The target is a bacterial reverse transcriptase domain-containing protein: MTKASIDLQDLRRRIYVKAKAEPSWRFWGLYVHVCQMETLRATYEMAKENDGAPGIDGVTFEAIETQGVEALLEQLRGELIGRTYQPLPARRQEIPKDGGKVRVLSIPAIRDRVVEGALKLILEPVFEADFQPGSYG

The starting binder is a nanobody (VHH): QVQLQESGGGLVQAGGSLRLSCVASGRLSDTDLTVWFRQAPGKERKFVAAIWDDLTKYAESVKGRFTISRDNAKNTVHLQMNSLKPEDTAVYYCHSFSFLRGADYWGKGTQVTVSS

The site is largely helical. Its hydrophobic residues include Phe27, Trp28, Tyr85, Leu119, Leu123 and Phe127, and its charged ones include Arg83, Lys120, Glu124 and Asp130. All three of the nanobody's binding loops, CDR1, CDR2 and CDR3, touch it. Numbering runs sequentially along each chain and follows no antibody scheme.

Every structure and binding effect here is computed, and none is measured. Each mutant is made from, and compared with, the parent sequence, meaning the best binder so far.

What's the likely effect of Trp52Asp?

Result: A large loss in binding is predicted. In CDR2, Trp52 lies against the target's Leu119, Lys120, Leu123 and Phe127. The mutant cannot be placed reliably, plausibly because a small, charged side chain is a poor cover for this mostly hydrophobic patch.

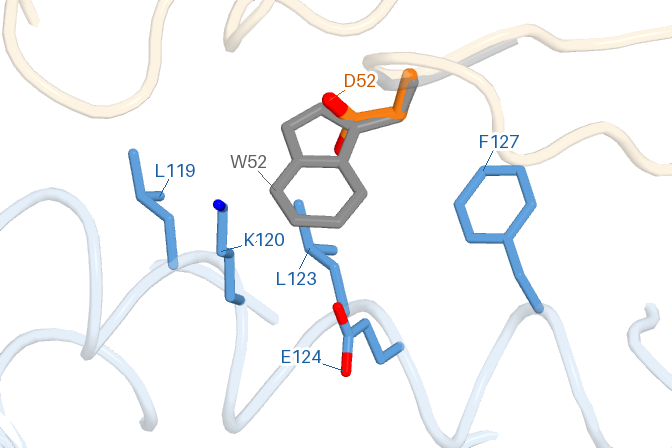
Trp52Asp laid onto the parent's pose, with the old side chain gray, the new one orange, and target residues including Leu119, Leu123 and Phe127 blue. These views use one predicted model apiece and draw its polar contacts as dashes; the text goes by what most predictions agree on, which may be fewer bonds.

Can Trp52Glu + Lys57Leu out-bind the parent sequence?

Result: No, it is predicted to fall far short. An acid again replaces the ring at 52, while CDR2 also gives up the lysine that touches the target's Phe127 and Asp130. No dependable binding arrangement emerges, and the two effects cannot be separated.

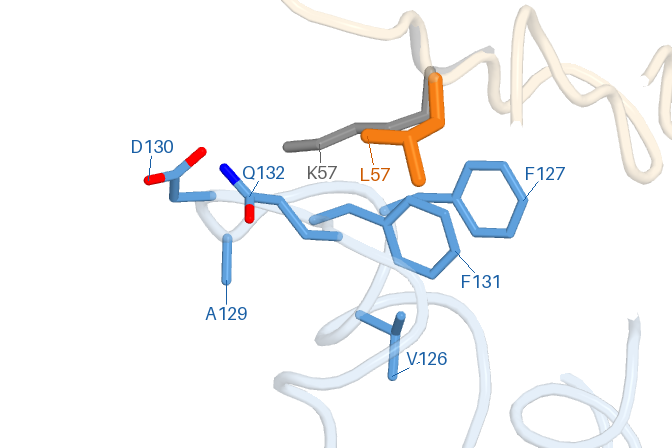
Lys57Leu laid onto the parent's pose, near target Phe127 and Asp130.

Is binding preserved in Leu55Arg + Lys57Leu?

Result: No, predicted binding is reduced. In the parent sequence, Leu55 of CDR2 meets the target's Glu124 and Phe127. Arginine could in principle pair with that glutamate, but the mutant's placement is too uncertain to show what either new residue does.

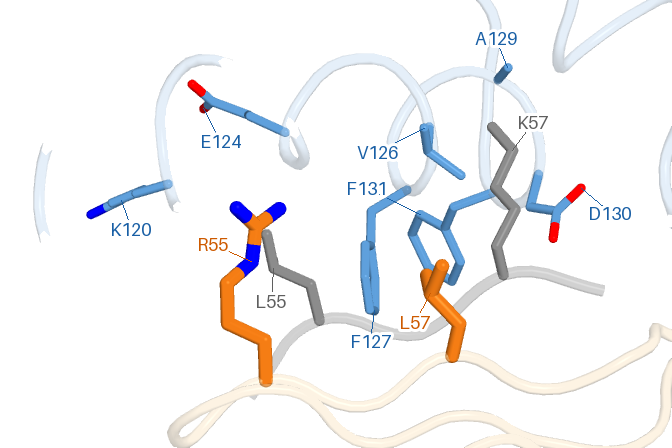
Leu55Arg + Lys57Leu, with target Glu124, Phe127 and Asp130.

What is Trp52Phe likely to do?

Result: It is expected to improve binding, so this mutant becomes the parent sequence. Phenylalanine keeps the contacts with the target's Leu119, Lys120, Leu123 and Phe127. Elsewhere, binder Thr31 reaches target Glu116, and the backbone of binder Phe99 gains a hydrogen bond to target Arg83. The smaller ring may let the loops settle closer while still covering the patch.

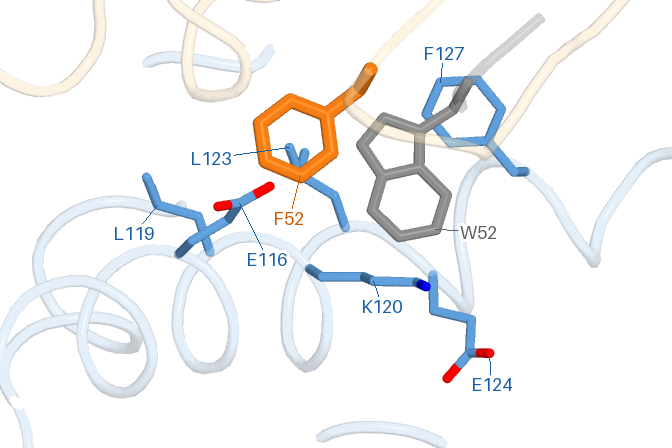
Trp52Phe, with target Leu119, Lys120, Leu123 and Phe127.

Can Lys57Tyr bind better than the parent sequence?

Result: No, it is computed to be far weaker. The binder's Lys57 rests on target Phe127 and forms a salt bridge with target Asp130. Tyrosine cannot supply that positive charge, which may be why the mutant has no trustworthy modelled position.

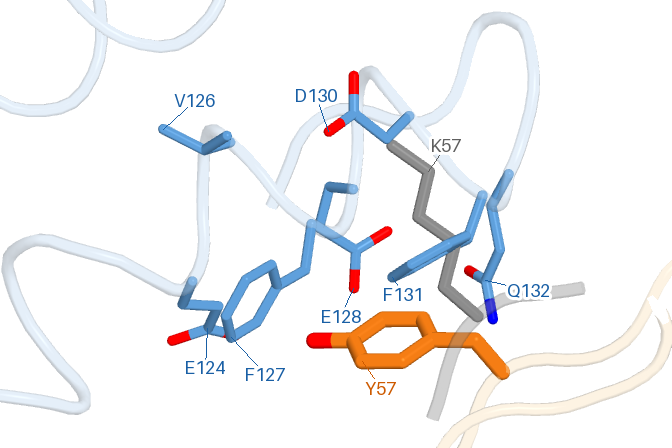
Lys57Tyr, with target Phe127, Glu128 and Asp130.

Is binding preserved in Leu33Trp?

Result: Preserved and improved, by prediction, and the mutation is kept. Leu33 in CDR1 touches the target's Phe27 and Phe127, whereas tryptophan spans Val126, Phe127 and Phe131. The nanobody shifts, bringing its Phe52 to target Glu124 and its Asp53 to target Lys120, while its Lys57 hydrogen-bonds to the backbone of target Glu128. The larger ring seems to fill hydrophobic space that leucine leaves open.

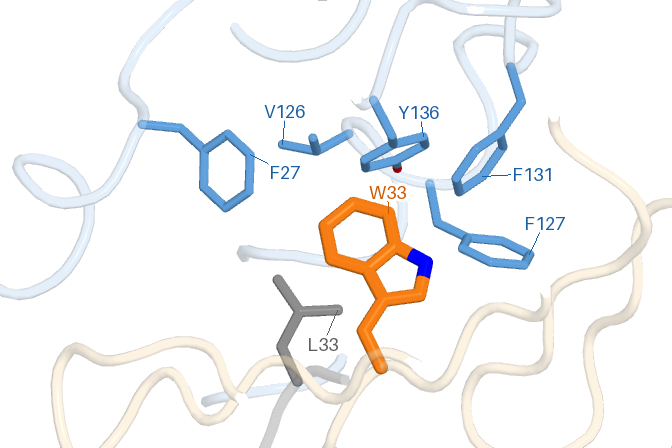
Leu33Trp, with target Phe27, Val126, Phe127 and Phe131.

What's the likely effect of Leu55Trp?

Result: A loss in binding is predicted. Both side chains lie against the target's Glu124 and Phe127, so the extra bulk finds no new partner. The contacts do not explain the decline.

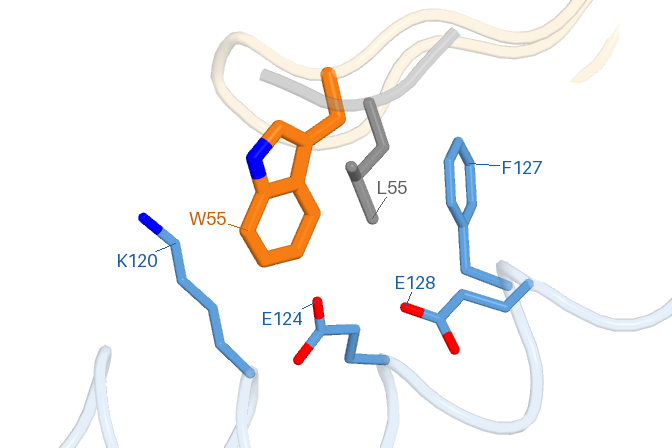
Leu55Trp, beside target Glu124 and Phe127.

Can Ser29Tyr out-bind the parent sequence?

Result: Yes, it is predicted to, and it is carried forward. Ser29 in CDR1 has no consistent partner, but tyrosine reaches the target's Pro87. Aromatic rings sit well against proline, so this added contact probably accounts for the gain.

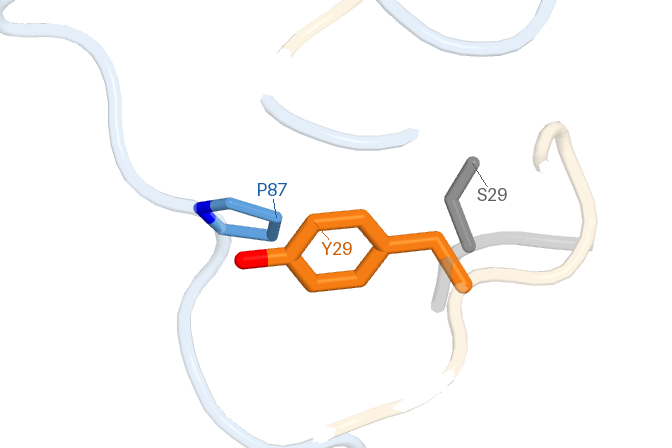
Ser29Tyr, beside target Pro87.

Does binding hold up in Phe52His?

Result: No, it is expected to drop sharply. Phe52 now contacts the target's Lys120, Leu123, Glu124 and Phe127, and with histidine no convincing complex is found. Histidine is aromatic but more polar, suggesting that this position needs hydrophobicity as well as a ring.

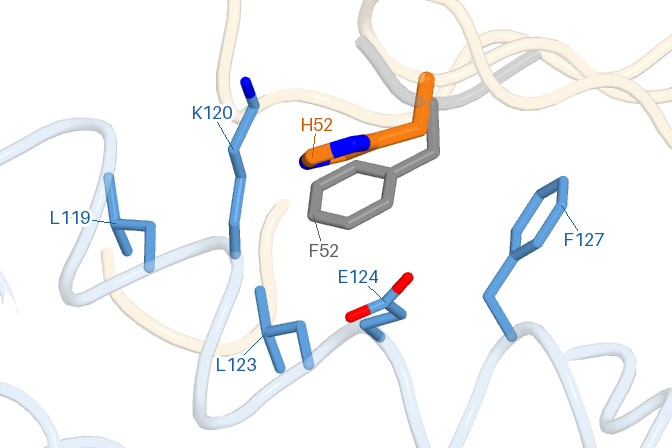
Phe52His laid onto the parent's pose, near target Lys120, Leu123 and Phe127.

What is the likely consequence of Leu55Lys + Leu100Tyr?

Result: A large loss in binding is expected. Lys55 keeps leucine's partners and adds a salt bridge to target Glu124. In CDR3, Tyr100 retains the target's Tyr85 and Leu119 and adds Pro87, but loses the backbone hydrogen bond to Arg83. The binder's Trp33, Phe37 and Phe47 also lose touch with target Pro133, Ser135 and Gln132, respectively. These losses may outweigh the gains, though neither mutation can be singled out.

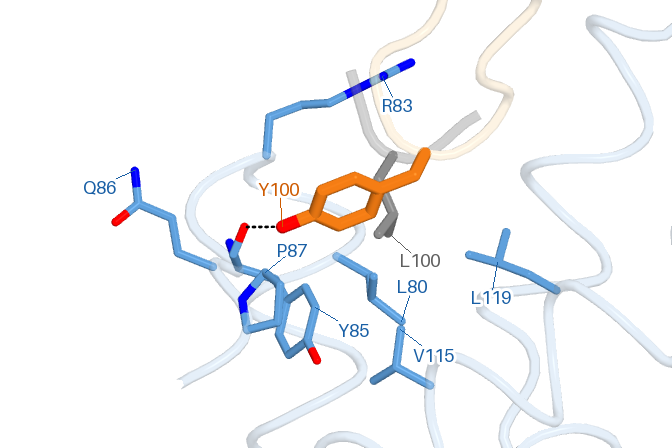
Leu100Tyr, with target Arg83, Tyr85, Pro87 and Leu119.

Can Asp53Val + Phe97Thr outdo the parent sequence?

Result: Yes, modelled binding improves, and both mutations are kept. Asp53 in CDR2 forms a salt bridge with target Lys120 but sits close to the like-charged target Glu116. Valine touches both, presumably without the repulsion. In CDR3, Phe97 contacts the target's Phe27, Trp28 and Pro133, of which threonine keeps only Trp28. Binder His95 picks up target Pro133, while binder Phe99 leaves target Val34. The gain could come from either mutation or both.

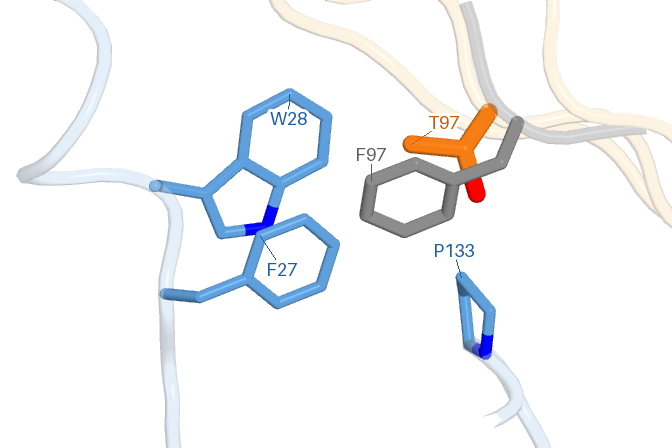
Phe97Thr, with target Phe27, Trp28 and Pro133.

Is binding preserved in Trp33Phe + Lys57Leu?

Result: No, predicted binding is greatly reduced. The smaller ring at 33 gains the target's Leu123 but gives up Val126 and Pro133. Leu57 still touches the target's Phe127, yet cannot reproduce lysine's salt bridges to Glu128 and Asp130. Both changes plausibly contribute.

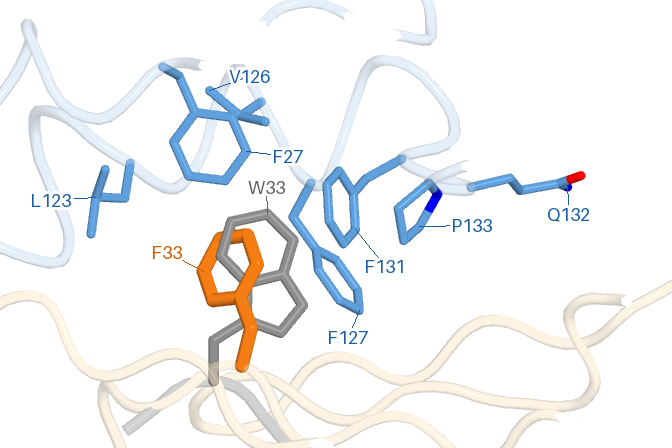
Trp33Phe, with target Leu123, Val126, Phe127 and Pro133.

What's the likely effect of Trp33Leu + Val53Leu?

Result: Binding is predicted to weaken. Leu33 keeps the target's Phe127 but trades Phe27, Val126 and Pro133 for Phe131 and Tyr136. Leu53 has the same partners as valine. Framework contacts rearrange, and binder Lys57 loses its salt bridge to target Glu128. The earlier gain from Leu33Trp points to position 33, although a cost at 53 remains possible.

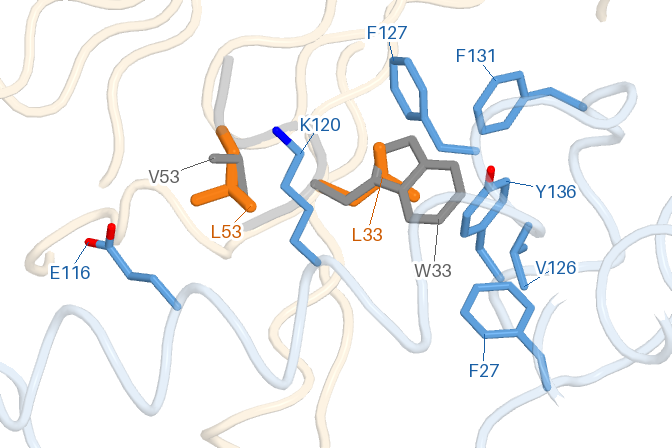
Trp33Leu + Val53Leu, with target Glu116, Lys120, Phe127 and Phe131.

Can Leu100Val out-bind the parent sequence?

Result: No, it is predicted to fall short. Valine keeps the backbone hydrogen bond to the target's Arg83 and the contacts with Tyr85 and Leu119. However, binder Val53 and His95 lose target Lys120 and Pro133, respectively, and binder Lys57 loses its bridge to target Glu128. The shorter side chain may subtly alter how the nanobody sits.

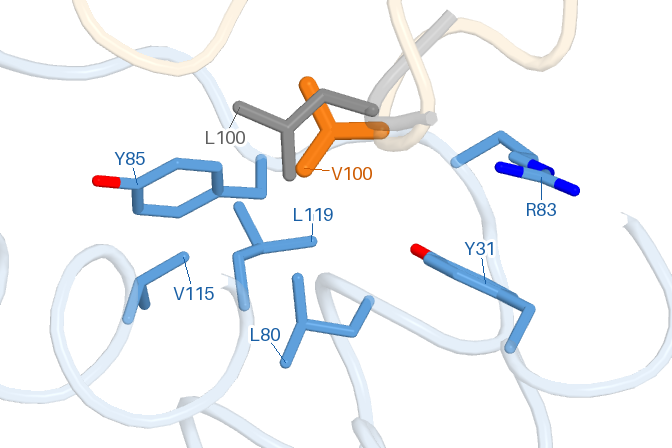
Leu100Val, with target Arg83, Tyr85 and Leu119.

Is binding maintained in Val35Met + Ser98Glu?

Result: No, computed binding falls steeply. Val35 in CDR1 only grazes the target's Gln132 and Pro133, and methionine makes fuller contact with the proline. Position 98 in CDR3 just brushes target Trp28 either way. Binder Trp33 loses target Phe27, and binder Lys57 loses its bridge to target Glu128. Crowding or the added charge could be responsible, but the contacts do not settle it.

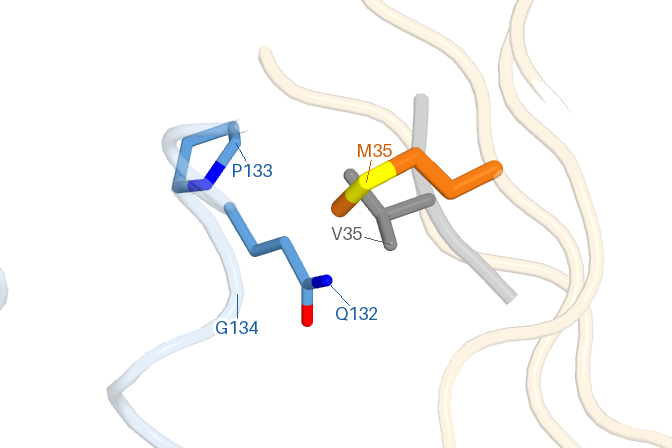
Val35Met, with target Gln132, Pro133 and Gly134.

What is Leu100Asp likely to do?

Result: It is predicted to weaken binding greatly. Leucine's contacts with the target's Arg83, Tyr85 and Leu119 give way to a backbone-to-backbone hydrogen bond with Phe27. The nanobody shifts, and its Arg27 loses hydrogen bonds to the backbone of target Pro87 and Leu88. Burying a carboxylate in leucine's hydrophobic niche is probably too costly.

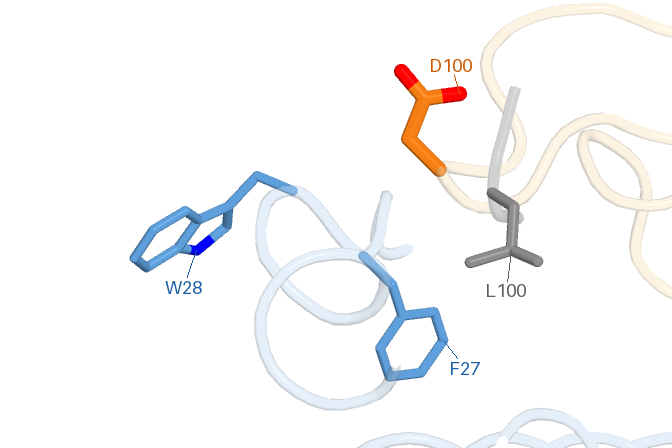
Leu100Asp, with the parent laid onto the new pose, near target Phe27 and Trp28.

Can Arg101Ile bind better than the parent sequence?

Result: No, it is expected to be far weaker. Either residue at this CDR3 position only skims target Arg83, so direct contact explains little. Binder Phe99 loses target Leu30 and Tyr31, and binder His95 loses target Pro133, suggesting an indirect effect on the loop's shape.

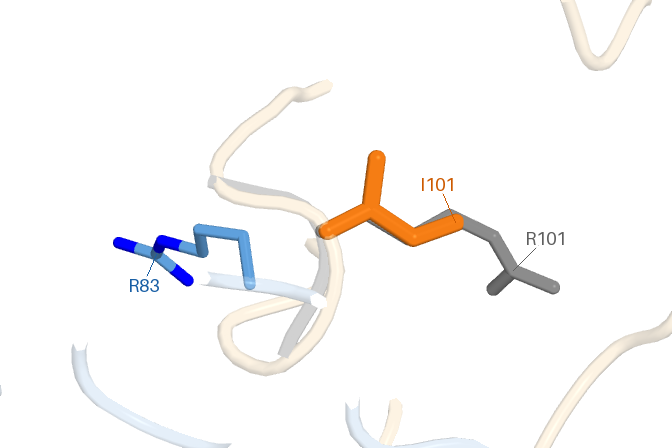
Arg101Ile, beside target Arg83.

The best design overall carries Ser29Tyr + Leu33Trp + Trp52Phe + Asp53Val + Phe97Thr. It is predicted to bind far better than the start, with a confidently modelled interface: QVQLQESGGGLVQAGGSLRLSCVASGRLYDTDWTVWFRQAPGKERKFVAAIFVDLTKYAESVKGRFTISRDNAKNTVHLQMNSLKPEDTAVYYCHSTSFLRGADYWGKGTQVTVSS

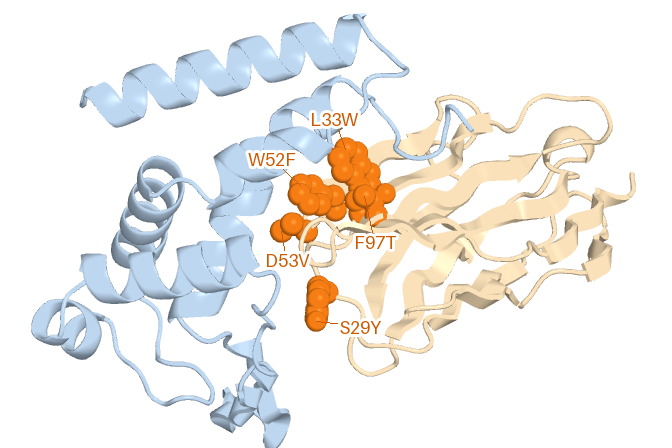
The whole final complex, with the target pale blue, the binder pale orange and the side chains that differ from the start as orange spheres.

The predictions favor a binder that covers the target's hydrophobic surface from Leu119 to Phe127 with rings of suitable size: tryptophan at binder position 33 and phenylalanine at 52, supported by leucine at 55. In CDR3, Phe99 and Leu100 extend this cover, and their backbones hydrogen-bond to target Arg83. At the edges, the predictions favor tyrosine at 29 against target Pro87 and lysine at 57 facing target Glu128 and Asp130. Valine at 53 and threonine at 97 are favored as a pair.

They disfavor polar or acidic residues at binder position 52, tryptophan at 55, and valine or aspartate at 100. Every mutant lacking the binder's Lys57 fares worse, and its Arg101 appears worth keeping despite having little direct contact. A new contact is most promising when the existing hydrophobic cover, salt bridges and backbone hydrogen bonds largely survive alongside it.